The target is a helix-turn-helix conjugative transposon-like domain-containing protein from Paenibacillaceae, possibly just one domain of it.

Target sequence: MEEKEPRKNEDAYNLEQLSIKAREGDKRSMELILQFFEEDIKNLARYIRTSKEDAEQTLKLKLIEYIINEK

The starting design is a helical minibinder of 93 residues: SAEEAIELIEEAEEEALEELEEILEEADGYPEEVQREVRELYDTYKAIVKLIAAYFKRAAEKSSRHRALVRQFIRTAKRLVEEFERKAEAIMN

Predicted starting complex, target first:
Amino acid sequence: MEEKEPRKNEDAYNLEQLSIKAREGDKRSMELILQFFEEDIKNLARYIRTSKEDAEQTLKLKLIEYIINEK
Amino acid sequence: SAEEAIELIEEAEEEALEELEEILEEADGYPEEVQREVRELYDTYKAIVKLIAAYFKRAAEKSSRHRALVRQFIRTAKRLVEEFERKAEAIMN
């Protein structure tokens, strides 16, 4: 199917496999996961009434926490 | 199918958001300062639930483990609601 968005090739990694590697300590895998959700984090930070930087960090830390602890 | 799993995750997300709202409404009987604090916490947890749902929907797109992912999200969403409830009750008490 030729209607794939340009970003899908950059996001082709299996998120579950990235999460397994991130939980094992692979920093690159965690960075890729955070990049996948960068726009979501920016948009959702608007709900949080702290500074933009603090709101984005809150969401990043929570996502990291769930990847590490919950898989 | 991935599409079915995504629909189930979205349904569980909506249920979790409704539960957050029900807990937020418990603050209606408290002073304005308490209501403001609980709403700020609510806004934070709403954003967290939406982010975690996005994570599981993305995972479901590339995985055949659809039932497991849906169950994991439901469990995680329930835990998030319980976290909000505990923190909101501490503010109200």
């Amino acid at each position: 199917m030729e209607e794939k968005e340009p970003r899908k090739n950059e996001d082709a990694y299996n998120l579950e496999q990235l999460s397994i590697k991130a939980r094992e300590g692979d920093k690159r895998s965690m960075e890729l996961i955070l990049q996948f959700f960068e726009e979501d984090i920016k948009n959702l930070a608007r709900y949080i009434r702290t500074s933009k930087e603090d709101a984005e960090q809150t969401l990043k830390l929570k996502l990291i926490e769930y990847i590490i602890n919950e898989k | 199918s991935a599409e079915e799993a995504i629909e189930l995750i979205e349904e569980a997300e909506e249920e979790a958001l409704e539960e957050l709202e029900e807990i937020l409404e418990e603050a209606d009987g408290y002073p304005e300062e308490v209501q403001r604090e609980v709403r700020e916490l609510y806004d934070t947890y709403k954003a967290i639930v939406k982010l975690i749902a996005a994570y599981f929907k993305r995972a479901a797109e590339k995985s055949s483990r659809h039932r497991a992912l849906v169950r994991q999200f439901i469990r995680t969403a329930k835990r998030l609601v319980e976290e909000f409830e505990r923190k909101a009750e501490a503010i109200m008490n």

The site is mostly helical. Its nonpolar and aromatic residues include the target's Leu15, Phe37, Leu44, Tyr47, Ile48, Leu63 and Tyr66, alongside polar ones such as Glu16, Ser19, Lys62 and Glu70. The binder meets it with helix 2, helix 3 and the loop between them.

Nothing here has been assayed, so all structures and effects on binding are computed predictions. Each mutant is made from the baseline, the best design so far, and its changes are kept only if it beats that baseline. Changes always refer to binder positions.

## Mutant 1: D43N/Y55M/S63Y

On binder helix 2, Asp43 grazes target Tyr47, while Tyr55 hydrogen-bonds to target Ser19 amid Leu15, Phe37, Leu63 and Ile67. The binder's loop residue Ser63 hydrogen-bonds to target Glu16.

This mutant is instructive because it sharply impairs predicted binding. Asn43 and Tyr63 gain contacts, but Met55 reaches only target Phe37 and Tyr66. Losing the tyrosine's ring and hydroxyl probably outweighs those gains.

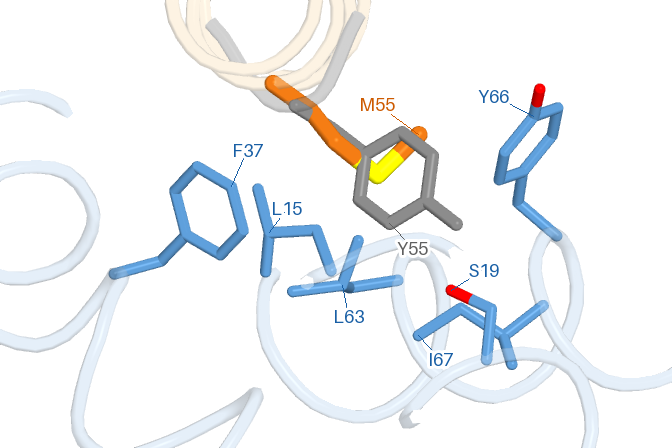
Y55M, old side chain gray and new orange, with target Ser19, Phe37, Leu63 and Tyr66 in blue. Throughout, dashed lines are the polar contacts of just the one model drawn; the description keeps to bonds found in a majority of the models.

## Mutant 2: T44S/A54P/L80M

Binder Thr44 and Ala54, on helix 2, lightly brush target Ile48 and Phe37 respectively. Leu80, on helix 3, rests against target Tyr66.

The variant is predicted to engage the target far less strongly than the baseline, and it has no reliable placement. I suspect Pro54, since a mid-helix proline removes a backbone hydrogen bond.

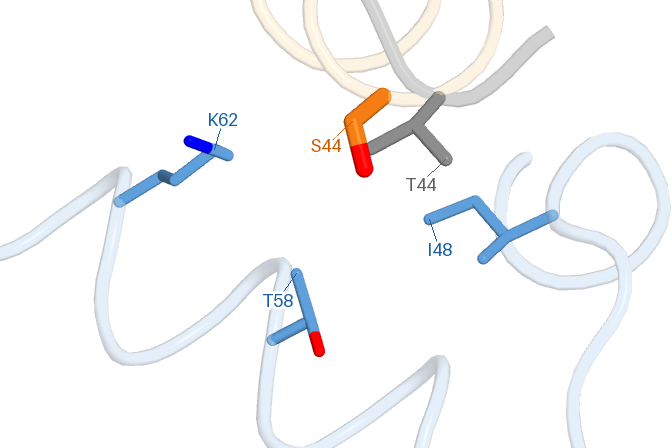
T44S beside target Ile48, Thr58 and Lys62.

## Mutant 3: A59F/K62L/E83N

Binder Ala59 skims target Leu15 and Glu16, and binder Lys62 skims Ala12. On helix 3, Glu83 forms a salt bridge with the target's Lys62 and a hydrogen bond with its Tyr66.

Predicted affinity shows a large loss. Phe59 and Leu62 settle against the target, but Asn83 holds nothing steadily. The missing charge pair is a plausible cause.

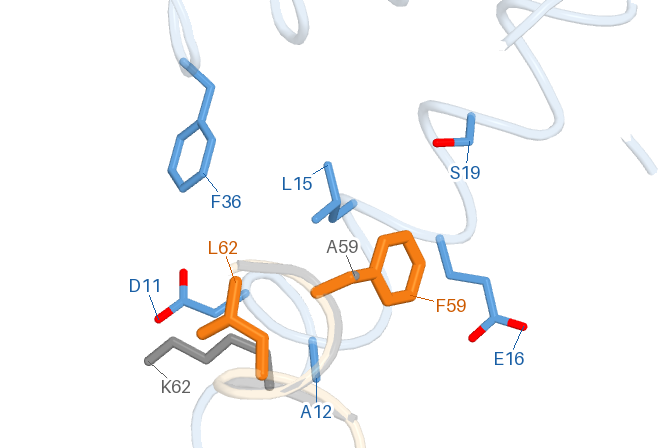
K62L and A59F near target Ala12, Leu15 and Glu16, with the old binder laid onto the new pose.

## Mutant 4: L51A/L80M/E83W

Binder Leu51, on helix 2, nestles among target Phe37, Ile41, Leu44, Leu59 and Leu63. Leu80 and Glu83 both contact target Tyr66, and Glu83 also pairs with target Lys62.

In summary, this is a major predicted setback, with no dependable binding geometry. Alanine would leave that greasy pocket largely empty, and tryptophan cannot form the salt bridge.

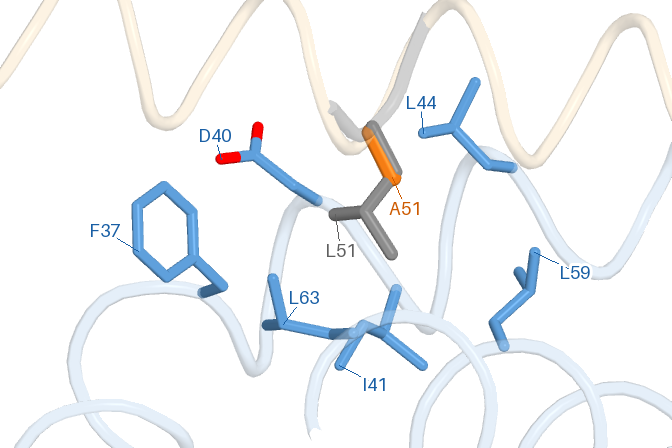
L51A among target Phe37, Ile41, Leu44 and Leu59, with the variant laid onto the earlier design's pose.

## Mutant 5: Y55L/T76W/L80I

Binder Tyr55 bonds to target Ser19, while Thr76 and Leu80 flank target Tyr66 from helix 3.

These changes deserve a look because they badly weaken modelled binding. Trp76 keeps the Tyr66 contact, but Ile80 loses it. Leu55 gives up target Ser19, Leu63 and Ile67, suggesting that hydrophobicity alone is insufficient there.

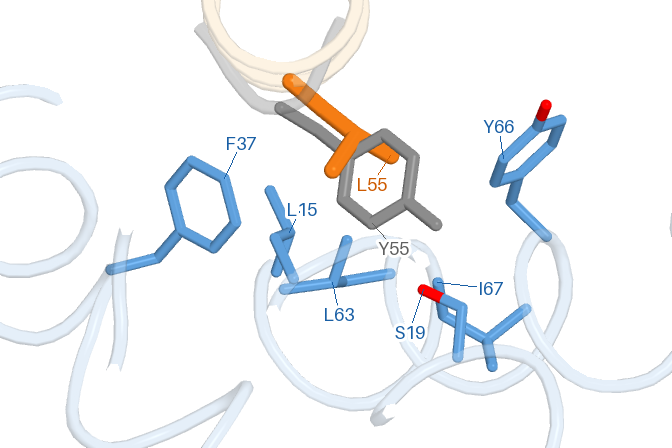
Y55L with target Leu15, Ser19, Phe37 and Tyr66.

## Mutant 6: A47Q/Y55W

Binder Ala47, on helix 2, sits against target Leu44, Tyr47 and Ile48. Tyr55 combines nonpolar contacts with its bond to target Ser19.

The variant is expected to bind much more weakly than the baseline. Gln47 keeps the same neighbors, and Trp55 adds target Ile33 and Tyr66 but loses the hydrogen bond. Extra surface may not compensate for that hydroxyl, though glutamine could also contribute.

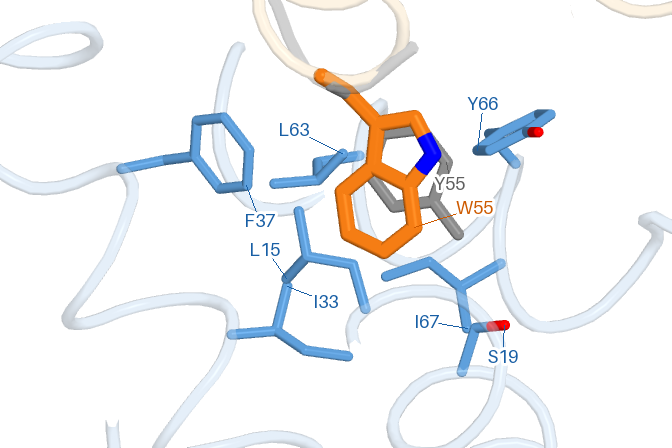
Y55W among target Ser19, Ile33, Phe37 and Tyr66.

## Mutant 7: D43A/A54L/A59V

These helix 2 residues make only glancing contact: Asp43 with target Tyr47, Ile48 and Arg49, Ala54 with Phe37 and Asp40, and Ala59 with Leu15 and Glu16.

Predicted affinity shows a gain, making this the new baseline. Leu54 and Val59 now press against the residues the alanines only approached, while Ala43 stays peripheral. Modest nonpolar side chains probably fill gaps, although no single change can be credited.

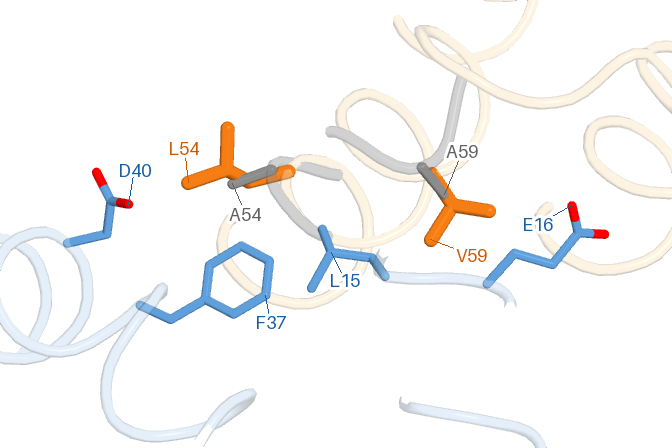
A54L and A59V with target Phe37, Asp40, Leu15 and Glu16.

## Mutant 8: Y45L/L54W

Binder Tyr45, on helix 2, just reaches target Lys62, and Leu54 lies against target Phe37 and Asp40.

The verdict is a large predicted setback. Leu45 has no lasting contact, Trp54 finds no new partners, and binder Tyr55 and Phe56 both lose target Tyr66. Tryptophan's bulk may shift the helix.

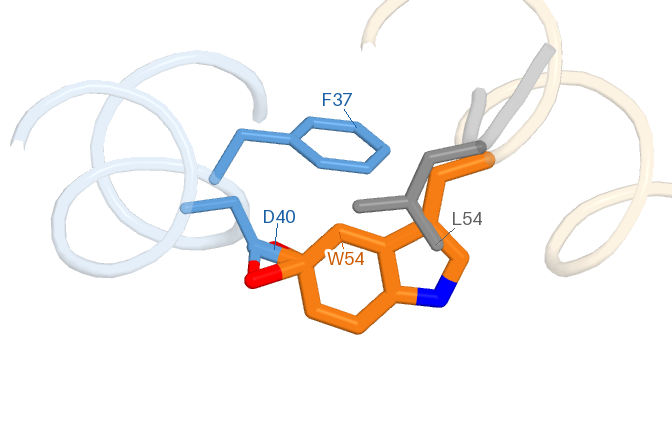
L54W beside target Phe37 and Asp40.

## Mutant 9: A43I/A47S

Binder Ala43 brushes target Tyr47 and Ile48, and Ala47 leans on the same isoleucine.

This pair is informative because it leaves predicted binding about unchanged. Ile43 meets target Tyr47, and Ser47 hydrogen-bonds to the backbone of target Leu44. Contacts with target Tyr66 move from helix 2 to helix 3, so gains and losses may cancel.

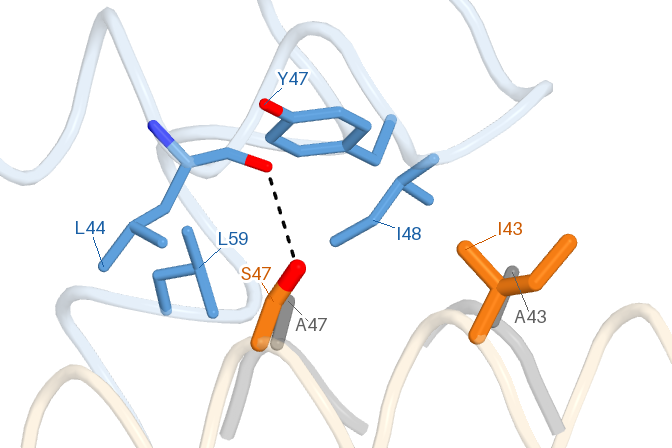
A47S and A43I near target Leu44, Tyr47 and Ile48.

## Mutant 10: L51Y/F56R

Binder Leu51 fits among target Ile41, Leu44 and Leu59, while Phe56, also on helix 2, contacts target Tyr66.

The model has this variant engaging far more weakly than the baseline, with no trustworthy arrangement. Tyrosine may be too big and polar for the pocket, and arginine replaces an aromatic partner with a charge.

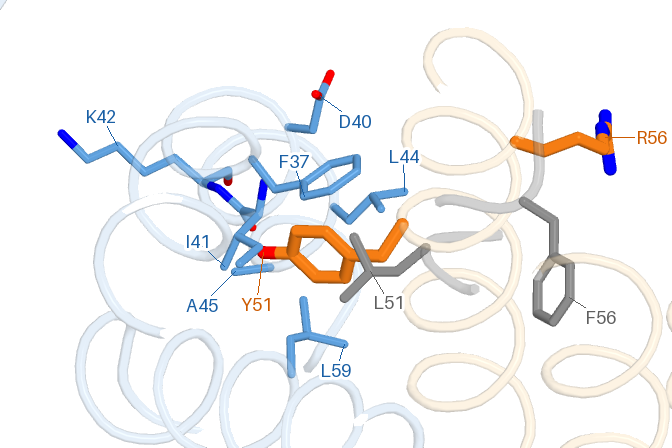
L51Y near target Ile41, Leu44 and Leu59, with the variant laid onto the earlier design's pose.

## Mutant 11: A43R/I48V/F56I

Along helix 2, Ala43 skirts target Tyr47, binder Ile48 lies against target Lys62, and Phe56 meets target Tyr66.

The result is a loss of predicted affinity. Val48 and Ile56 keep their partners, but binder Ile52 loses target Leu63. Arg43 reaches target Tyr47 while approaching Arg49, so repulsion may add to looser packing.

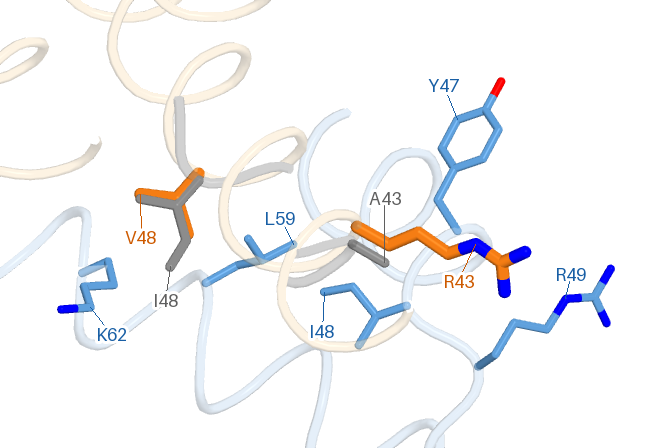
A43R and I48V with target Tyr47, Arg49 and Lys62.

## Mutant 12: K62P/E83D

The binder's Lys62, late in helix 2, grazes target Tyr13. Its Glu83 pairs with the target's Lys62, close to the like-charged Glu65.

Overall, this is a predicted setback. Pro62 makes no stable contact, and Asp83 scarcely reaches the lysine. Aspartate appears too short for the salt bridge, while proline may disturb the helix.

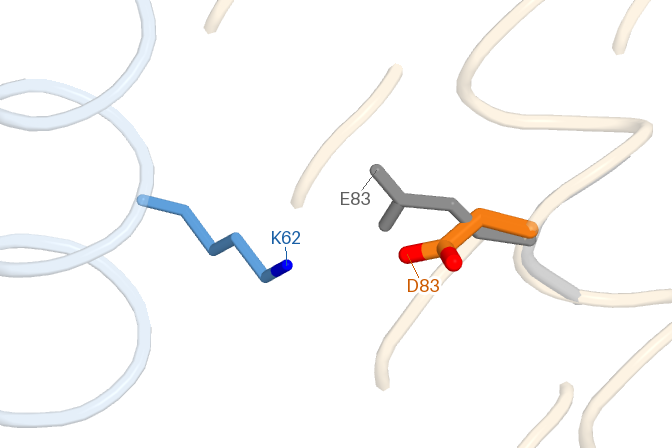
E83D beside target Lys62.

## Mutant 13: Y55L/V59E

Binder Tyr55 hydrogen-bonds to target Ser19, and Val59 covers target Leu15 and Glu16.

This one merits attention because it greatly impairs computed binding. Leu55 again lacks the hydrogen bond, and Glu59 abandons both of valine's partners. A carboxylate is probably a poor match for a leucine and another glutamate.

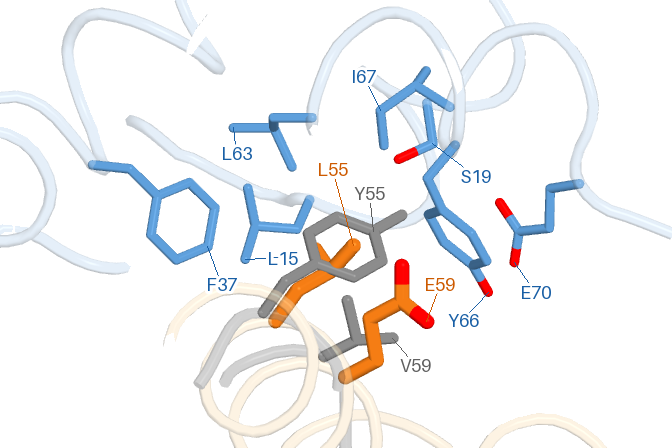
Y55L and V59E with target Leu15, Ser19 and Phe37.

## Mutant 14: A43I/T44W/S63H

Binder Ala43 and Thr44 sit lightly against target Ile48, and Ser63 bonds to target Glu16.

The variant is predicted to hold the target much less tightly than the baseline. Trp44 spreads across target Ile48, Thr50, Ala55 and Thr58, but His63 touches Glu16 without bonding, and binder Glu83 loses its salt bridge. Mutant 9 tolerated Ile43, so suspicion falls on the other changes.

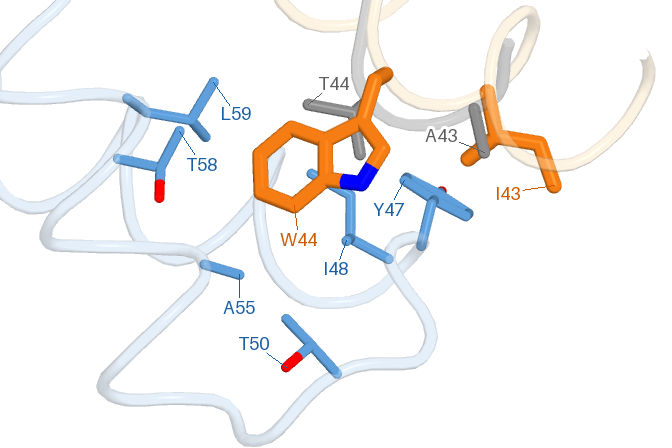
T44W and A43I among target Ile48, Thr50, Ala55 and Thr58.

## Mutant 15: A47W/R58H/V59I

On helix 2, Ala47 contacts target Ile48, Arg58 lies across Phe36 and Phe37, and Val59 meets Leu15 and Glu16.

Predicted affinity falls steeply. Trp47 trades target Ile48 for Leu44 and Tyr47, His58 adds Leu15, and Ile59 keeps valine's partners. These contacts offer no clear explanation.

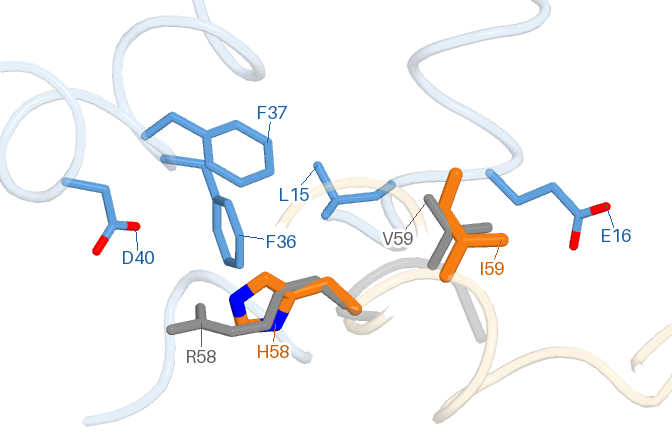
R58H and V59I near target Leu15, Glu16, Phe36 and Phe37.

## Mutant 16: I48M/R65Y/E83N

Binder Ile48 and Glu83 both engage target Lys62, the latter through a salt bridge. Arg65, in the binder's loop, forms another with target Glu16.

It adds up to a severe predicted setback, with no convincing docked structure. Removing charge pairs at both ends of the interface is the likeliest reason.

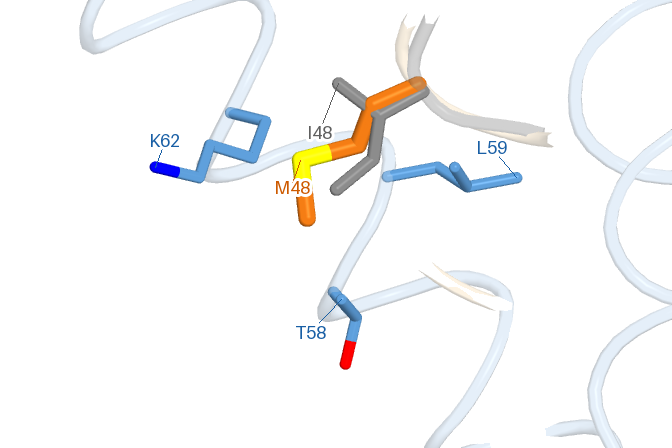
I48M near target Thr58, Leu59 and Lys62, with the variant laid onto the earlier design's pose.

## Mutant 17: A47P/T76A

Binder Ala47 rests on target Ile48, and Thr76 on target Tyr66.

This pair is worth a look because it improves predicted binding, and it becomes the baseline. Pro47 adds target Leu44, and Ala76 retains Tyr66. Binder Thr44 now meets target Ile48, Phe56 moves from target Tyr66 to Glu70, and Gln72 joins it there. Slight reseating may explain the gain, which is surprising with a proline in a helix, but neither change is tested alone.

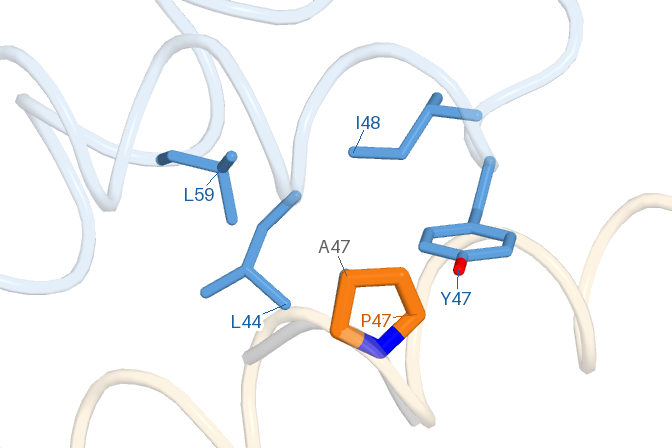
A47P among target Leu44, Tyr47, Ile48 and Leu59.

## Mutant 18: P47M/Q72Y

Binder Pro47 touches target Leu44 and Ile48, while Gln72, on helix 3, lies against target Glu70.

The variant is predicted to engage about as strongly as the baseline, which stays. Met47 adds target Tyr47 and Tyr72 adds Lys71, to no net benefit. Proline therefore seems replaceable, at least alongside Tyr72.

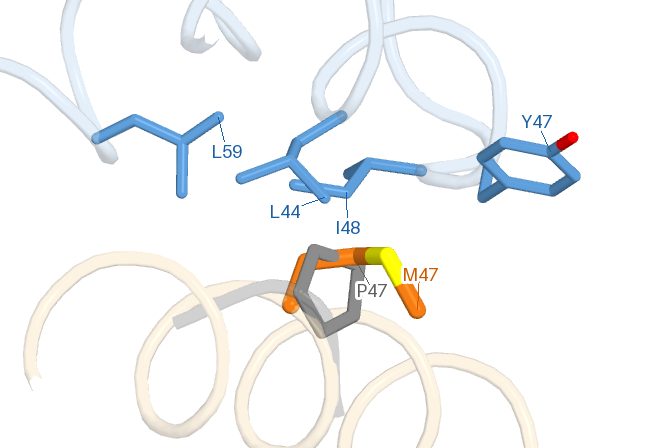
P47M among target Leu44, Tyr47, Ile48 and Leu59.

## The resulting design

The overall best is mutant 17, carrying D43A/A47P/A54L/A59V/T76A. It is predicted to bind far better than the start, with a confidently modelled interface.

Final sequence: SAEEAIELIEEAEEEALEELEEILEEADGYPEEVQREVRELYATYKPIVKLIALYFKRVAEKSSRHRALVRQFIRAAKRLVEEFERKAEAIMN

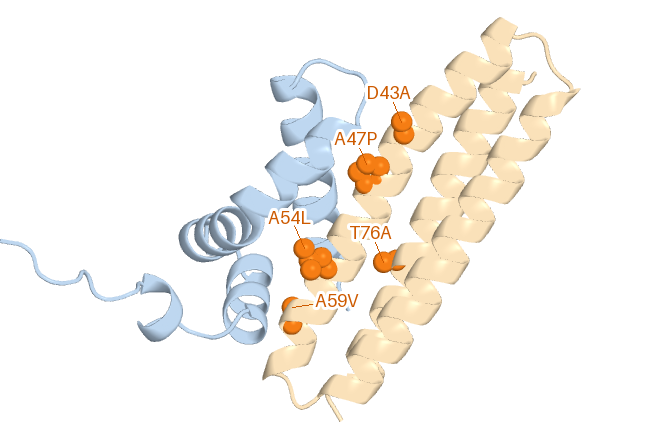
The final complex, target pale blue and binder pale orange, with side chains that differ from the start as orange spheres.

## What this target wants

The predictions favor a nonpolar core on binder helix 2, with Leu51 in the pocket around target Ile41, Leu44 and Leu59, and Ile52 against target Leu63 and Tyr66. They also favor tyrosine at 55, whose ring meets target Phe37, Leu63 and Ile67 while it hydrogen-bonds to Ser19 and, in the final design, Glu70. Every mutant replacing Leu51 or Tyr55 fares far worse, though always with other changes present.

Around that core, the model prefers moderate hydrophobic side chains: Leu54 against target Phe37, Val59 against Leu15, and Ala76 and Leu80 against Tyr66. Binder position 47 accepts several shapes. Polar links appear worth keeping at both ends, with binder Ser63 and Arg65 holding target Glu16, and binder Glu83 long enough to reach target Lys62.

The predictions argue against losing those links, putting tryptophan or proline at binder position 54, and placing like charges near target Arg49 or Glu16. Bulky replacements often add contacts here without improving predicted binding.